# A nanobody against ribosomal protein bS20

A methionine sits amid the helical site considered here, with small hydrophobic residues nearby and lysines, arginines and asparagines around them. It belongs to the target, small ribosomal subunit protein bS20 from Nitrospirota.

Target sequence: MVTKRTTVKKRSRSVLKRIRQNEKRRLRNQAWRTRIKTVVKKVEELIVKNDKESVKTALNEAIKVINRAASKGIIHKNAASRKISKLMRKLATVN

Starting nanobody sequence: EVQLVESGGGLVEAGGSLRLSCVASGLTGSSLYMAWFRQVPGQEREFVSHILVAFGGTYYADSVKGRFTISRDNAKNAMYLQMNELKPDDTAVYYCAAFYQYRTPSGRRTLELFWGQGTQVTVSS

This is the structural model for those sequences.
């Protein structure tokens, strides 16, 4: 019997669109998470070095990145709050 | 320049309540983070609570969670700390702290930390 397998059932446009959109979202989310780690690490390093001028600039950048990630849904606002509060507490403690 | 002034401290019996206020003046930028710290003489400053302006997110130290409530009134440039069920261990000088973001004359964004002068809270047993 020449089977219905010679007529392969194709995925709909909406299914293929969802697959592409999911991959773009995963890559974007990973990039944001990596950037968050990088900006947080820089602030923490500058606090340890006691570099008070550089830490101000780095902290401003970290807050900007974390807030944007939260507004885009990359992290929950509570996680953003905890990350920012940890950096602020560390800096306020040494000042 | 920004000045922070705390008020509302005083003497209260254990179990009582106080409401602290922190009013900002001399504003040339926007606040990003406002917080309460407290300090017992001879000890390091202890974090109490903060509020993040962008999300309205609040956070409390474990020792005060459930008893203290932080809030903000943007129109008055004020932050409040409602302290309920006060304990002798809450006795300290309470400080308001704020990070403000503003632009330098060169157009660069900067972030500055300001502290108030403190208000004494004493809780008698």
């Amino acid at each position: 019997m020449v089977t219905k397998r010679t007529t392969v059932k194709k995925r709909s446009r909406s299914v293929l669109k969802r697959i592409r959109q999911n991959e773009k979202r995963r890559l974007r989310n990973q990039a944001w998470r990596t950037r968050i780690k990088t900006v947080v690490k820089k602030v923490e390093e500058l606090i340890v070095k006691n570099d008070k001028e550089s830490v101000k600039t780095a902290l401003n950048e970290a807050i900007k990145v974390i807030n944007r990630a939260a507004s885009k849904g990359i992290i929950h606002k509570n996680a953003a709050s905890r990350k920012i509060s940890k950096l602020m507490r560390k800096l306020a403690t040494v000042n | 320049e920004v000045q922070l002034v705390e008020s509302g401290g005083g003497l209260v019996e254990a179990g009582g309540s106080l409401r602290l206020s922190c009013v900002a003046s001399g504003l040339t930028g926007s606040s990003l983070y406002m917080a309460w710290f407290r300090q017992v003489p001879g000890q390091e400053r202890e974090f109490v609570s903060h509020i993040l302006v962008a999300f309205g997110g609040t956070y409390y130290a474990d020792s005060v969670k459930g008893r203290f409530t932080i809030s903000r009134d943007n129109a008055k440039n004020a932050m409040y700390l409602q302290m309920n069920e006060l304990k002798p261990d809450d006795t300290a000088v309470y400080y308001c702290a704020a990070f403000y973001q503003y632009r330098t004359p060169s157009g660069r964004r900067t972030l500055e930390l300001f502290w108030g002068q403190g208000t004494q809270v004493t809780v008698s047993s």

All structures and binding effects here are computed, not measured. Numbering is sequential along each chain, with no antibody scheme. Edits are always to the binder, and each design is made from and compared with the running best.

At the start, the binder's CDR1 and CDR3 loops meet that methionine, Met88. CDR2 lies against the target's Ser81 and Ile84, while CDR3 also reaches Lys56, Leu59 and Asn60.

## CDR1 and CDR2 near Met88 and Ile84

What Tyr33Gln and Ala54Leu do, basically, is leave predicted binding about as it was. In CDR1, Gln33 only grazes the target's Ile84 and Met88, whereas tyrosine rested against Met88. In CDR2, Leu54 sits more firmly on the target's Asn67 than alanine did. Loss and gain may cancel, and neither edit is kept.

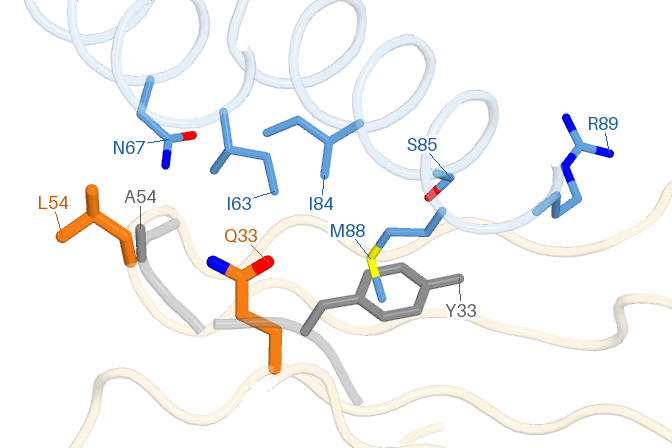
Tyr33Gln and Ala54Leu near Asn67, Ile84 and Met88, with old side chains gray, new ones orange and target residues blue. Dashes in these pictures mark polar contacts in a single prediction; some don't hold up in repeat predictions, and the text doesn't count them.

Leu52Ile is worth a look, because it impairs predicted binding. This CDR2 leucine lies against the target's Ser81 and Ile84, and with isoleucine the model finds no reliable placement. Branching nearer the backbone may fit this spot poorly, so leucine stays.

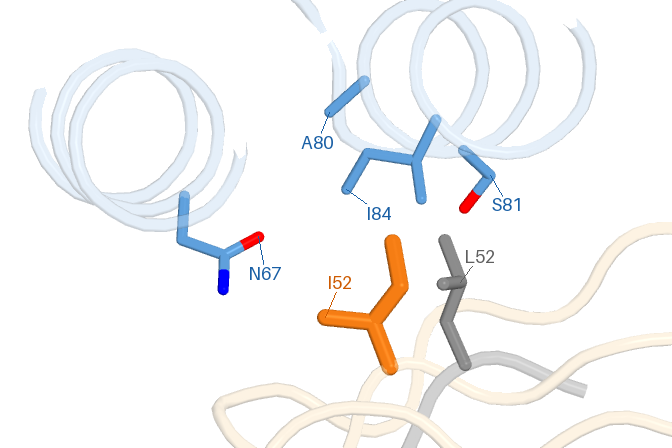
Leu52Ile beside the target's Ala80, Ser81 and Ile84.

## CDR3 at Leu59 and Asn60, and the flanking contacts

Bottom line on Leu111Ile: improved predicted binding. Both side chains at this CDR3 position lean on the target's Leu59 and Asn60, and the binder's Tyr33 now also reaches Ser85. A subtle difference in hydrophobic fit is plausible, though the contacts do not settle it. This becomes the running best.

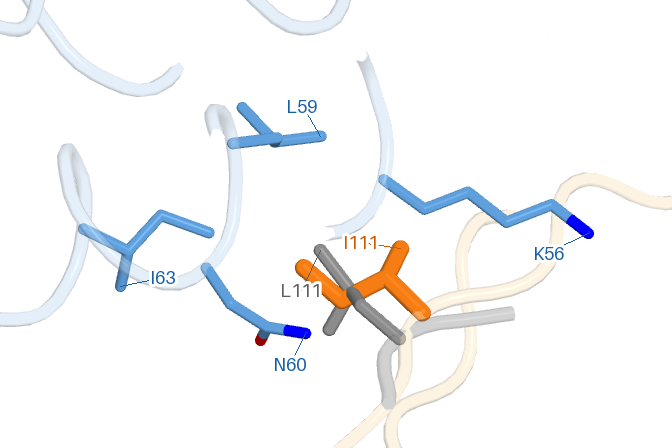
Leu111Ile with the target's Lys56, Leu59, Asn60 and Ile63.

With His50Trp and Glu112Trp, the modelled association seems to deteriorate sharply. His50 in CDR2 touches the target's Ser85, and Glu112 in CDR3 forms a salt bridge with Lys56. The variant cannot be placed with confidence. Added bulk or the lost charge could be responsible, and both edits are dropped.

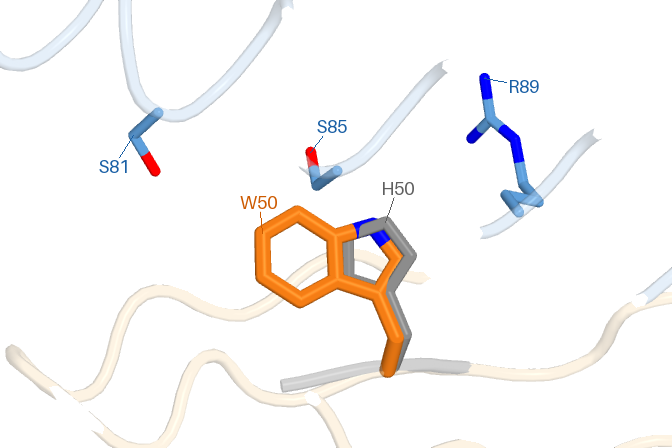
His50Trp, laid onto the earlier pose, near the target's Ser81, Ser85 and Arg89.

As a result of Phe55Trp and Leu113Pro, predicted affinity decreases greatly. In the running best, CDR2's Phe55 lies on the target's Lys77 and Ser81, and CDR3's Leu113 on Ala92 and Asn95. No dependable pose emerges. The larger ring may crowd the helix, or proline may distort the loop, so we keep neither.

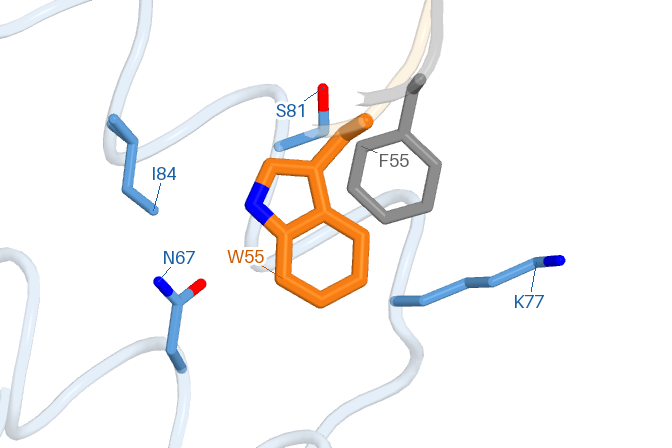
Phe55Trp, laid onto the earlier pose, with the target's Lys77, Ser81 and Ile84.

What Arg109Tyr does, basically, is reduce predicted binding. This CDR3 position hydrogen-bonds to the target's Asn60 through its backbone both before and after, so the contacts leave the decline unexplained. Arginine remains.

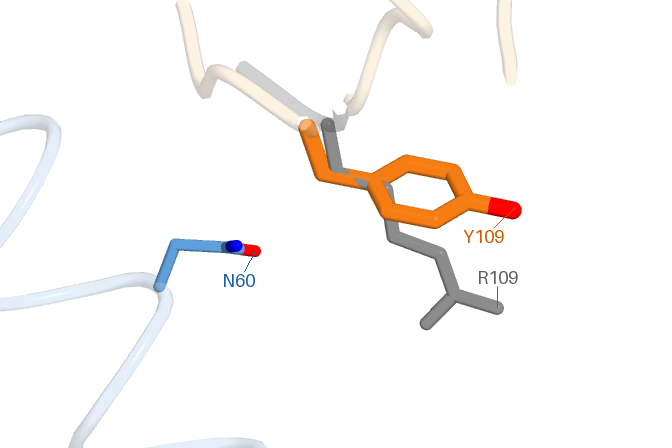
Arg109Tyr beside the target's Asn60.

The combination of His50Ser, Leu52Asn and Ile111Tyr is worth a look, because it severely impairs predicted binding. The original residues cover the target's Ser81, Ile84 and Ser85 from CDR2, and Leu59 and Asn60 from CDR3. The variant's placement is uncertain. Smaller polar groups in CDR2 and a bulky ring in CDR3 could each spoil the fit. None is kept.

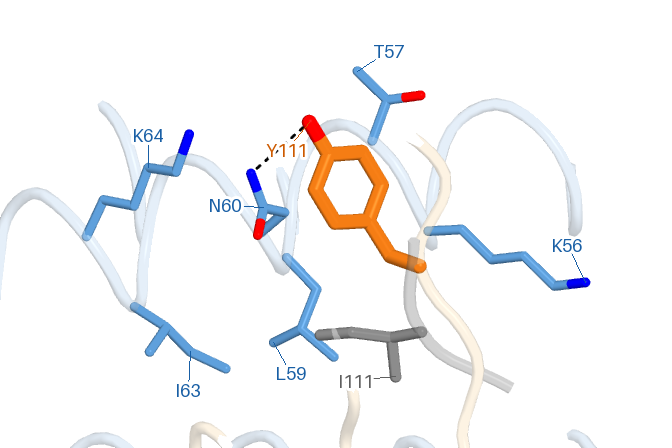
Ile111Tyr among the target's Lys56, Leu59, Asn60 and Ile63.

Bottom line on Gln101Arg, Arg109Leu, Thr110Leu and Ile111Met: much poorer predicted binding. All these CDR3 positions meet the target's Asn60, with Gln101 hydrogen-bonding through its side chain and Thr110 only brushing it. No convincing complex results. Replacing a neutral bonding partner with arginine near a lysine-rich helix may hurt, but the edits cannot be separated, and all are discarded.

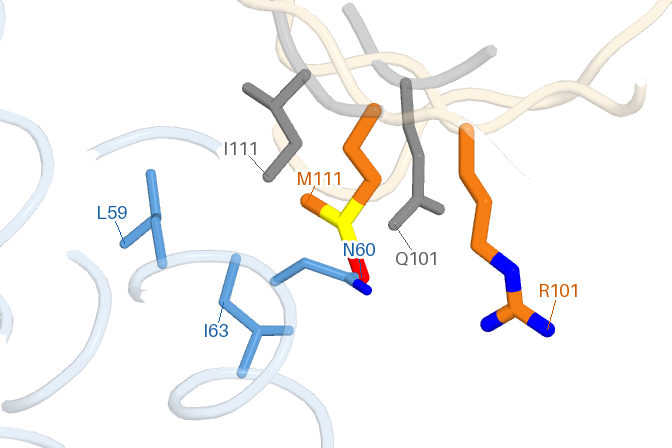
Ile111Met and Gln101Arg near the target's Leu59, Asn60 and Ile63.

With Arg109Thr and Thr110Tyr, the modelled association seems to improve. Thr109 retains the backbone bond to the target's Asn60 and adds hydrogen bonds to Asn60 and Lys64. Position 110 stays marginal, and the binder's Tyr33 and Leu113 lose contact with Ser85 and Ala92, respectively. A short hydroxyl-bearing side chain plausibly suits this polar patch, though its effect is not isolated. The pair enters the running best.

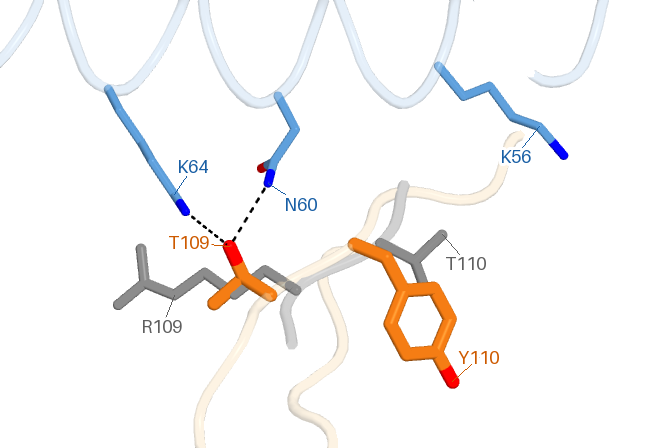
Arg109Thr and Thr110Tyr with the target's Lys56, Asn60 and Lys64.

## The loops around Met88 and its helix

As a result of Tyr59Leu and Ile111Ser, predicted affinity falls steeply. The binder's position 59, in CDR2, moves from the target's Arg89 to Arg82. Ser111 hydrogen-bonds to Asn60 but gives up the target's Leu59, and the whole binder shifts. The new bond may be a poor trade for hydrophobic cover. Neither edit is retained.

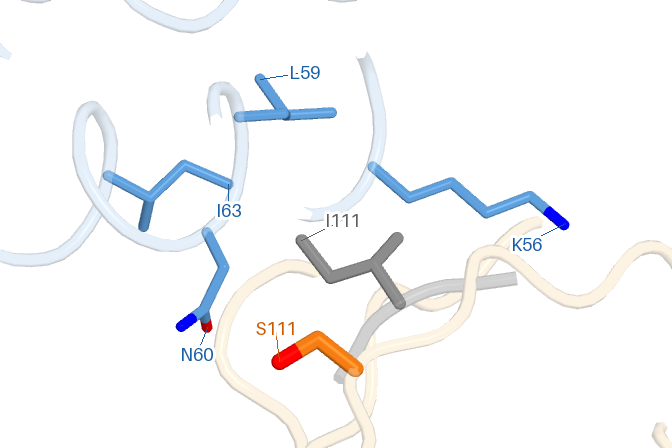
Ile111Ser near the target's Lys56, Leu59, Asn60 and Ile63.

What Phe99Val does, basically, is greatly reduce predicted binding. The CDR3 phenylalanine spans the target's Leu59, Met88 and Leu91, while valine merely skims Asn60, Ile63 and Met88. The pose shifts, and the binder's Leu32 leaves Met88. In this background the ring apparently helps seat the binder, so it stays.

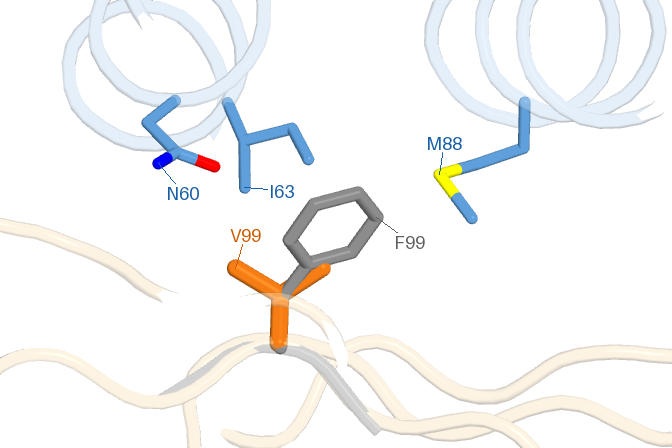
Phe99Val, with the old binder laid onto the new pose, near the target's Asn60, Ile63 and Met88.

The set Tyr33Leu, Leu52Phe, Tyr59Phe and Ile111Leu is worth a look, because it badly impairs predicted binding. It alters contacts with the target's Met88, Arg89, Ile84 and Leu59 at once, and leaves no trustworthy pose. All the replacements are hydrophobic, which suggests that this property alone is not enough. The running best is unchanged.

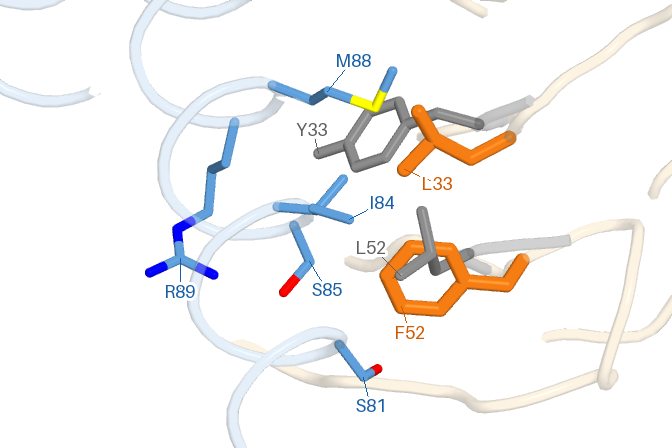
Leu52Phe and Tyr33Leu, laid onto the earlier pose, with the target's Ser81, Ile84, Met88 and Arg89.

Bottom line on Phe55Gly and Leu113Lys: far poorer predicted binding. Glycine has no lasting contact where the ring met the target's Lys77 and Ser81. Lys113 trades packing against Asn95 for hydrogen bonds to the backbone of Leu91 and Val94. The binder shifts, and its Thr109 loses the backbone bond to Asn60. Lost packing is a likely cause, and both edits are dropped.

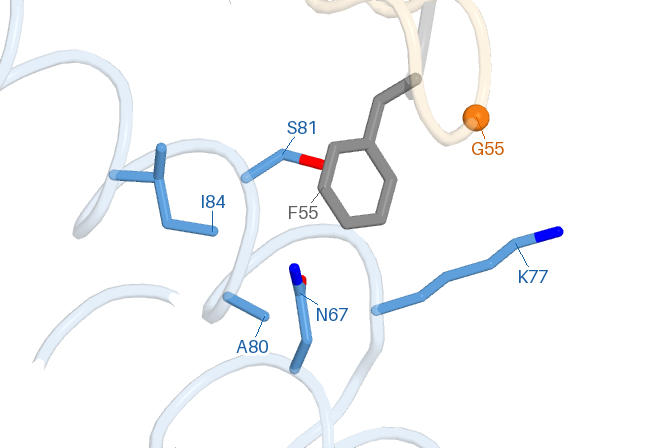
Phe55Gly beside the target's Lys77, Ala80, Ser81 and Ile84.

## CDR2 at Asn67 and Ser81, and the hydrophobic patch

With Tyr33Trp, Ala54Gln and Gly57Ser, the modelled association seems to improve. Trp33 keeps the target's Met88 and Arg89 and extends to Ala92. In CDR2, positions that had no stable contact now form hydrogen bonds, Gln54 to the target's Asn67 and Ser57 to Ser81. The broader ring and the polar partners may all contribute, and they join the running best together.

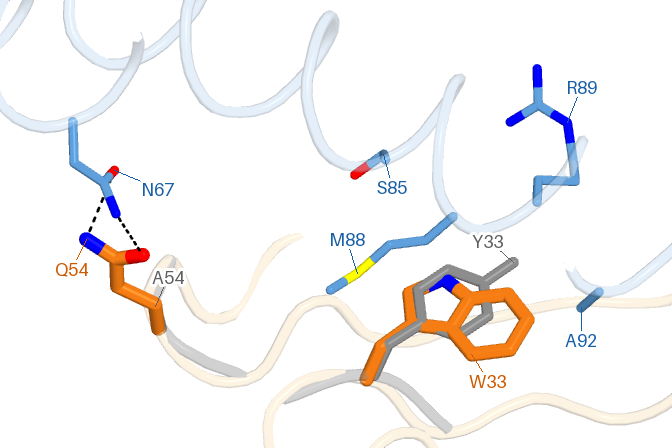
Tyr33Trp and Ala54Gln with the target's Asn67, Met88, Arg89 and Ala92.

As a result of Phe55Tyr, Phe99Val, Glu112Asp and Leu113Phe, predicted affinity increases. Tyr55 preserves the ring's packing on the target's Lys77, Ala80, Ser81 and Ile84 and adds a hydrogen bond to Asn67. Asp112 maintains the Lys56 salt bridge. Val99 holds only Met88, but Phe113 picks up Leu91 alongside Ala92 and Asn95. That may be why valine, costly on its own earlier, is tolerated here. All four edits are carried forward.

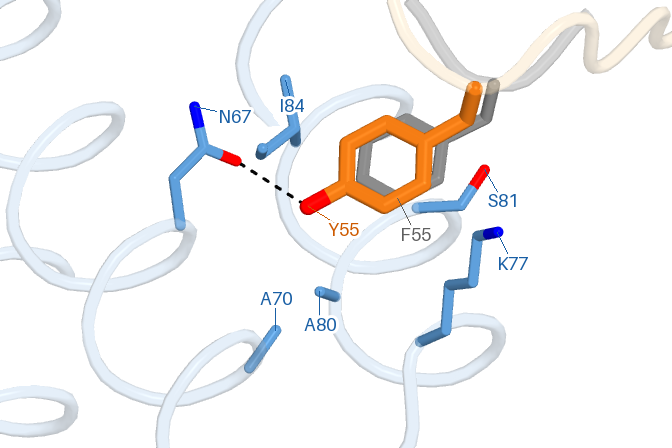
Phe55Tyr among the target's Asn67, Lys77, Ala80, Ser81 and Ile84.

What Tyr55Ala and Phe113Leu do, basically, is greatly reduce predicted binding. Ala55 loses the bond to the target's Asn67 and hardly reaches Ser81, and the binder's Gln54 and Tyr59 also lose hydrogen bonds. Leu113 meets the same target residues as phenylalanine. The contacts point toward position 55, without isolating it. Neither edit is kept.

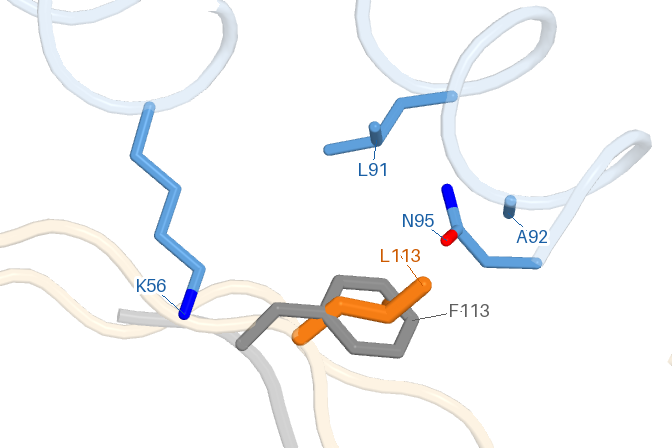
Phe113Leu near the target's Leu91, Ala92 and Asn95.

## What the target wants

The overall best is the design completed by Phe55Tyr, Phe99Val, Glu112Asp and Leu113Phe. It is predicted to bind far better than the start, with a confidently modelled interface.

Final sequence: EVQLVESGGGLVEAGGSLRLSCVASGLTGSSLWMAWFRQVPGQEREFVSHILVQYGSTYYADSVKGRFTISRDNAKNAMYLQMNELKPDDTAVYYCAAVYQYRTPSGRTYIDFFWGQGTQVTVSS

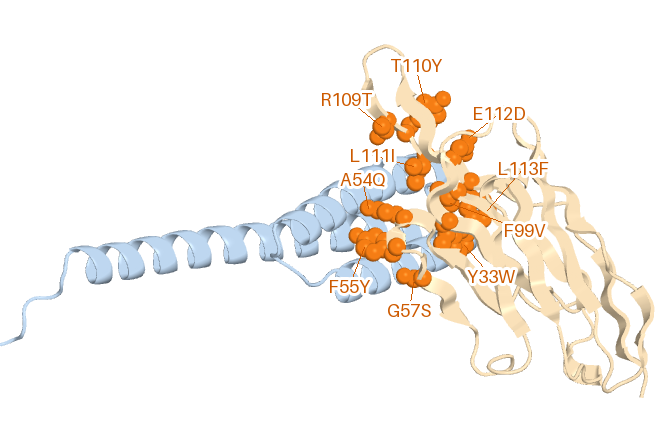
The final complex, with the target pale blue, the binder pale orange and side chains that differ from the start as orange spheres.

The predictions favor hydrophobic cover along the target's helices: binder Trp33 over Met88 and Arg89, Leu52 and Tyr55 against Ile84, Ile111 on Leu59, and Phe113 at Leu91 and Ala92. The framework's Phe37, Phe47 and Trp115 complete this surface.

Around it, they favor neutral hydrogen-bonding groups: binder Gln54 and Tyr55 for Asn67, Ser57 and Tyr59 for Ser81, Gln101 for Asn60, and Thr109 for Asn60 and Lys64. An acidic residue at 112 pairs with the target's Lys56. Many of these arrive in groups, so their individual worth is uncertain.

The predictions disfavor isoleucine at binder position 52, tyrosine at 109, and shrinking Phe99 without other changes. Designs that strip the ring from 55, make 111 polar, or put proline or lysine at 113 also fare poorly, though always alongside other edits.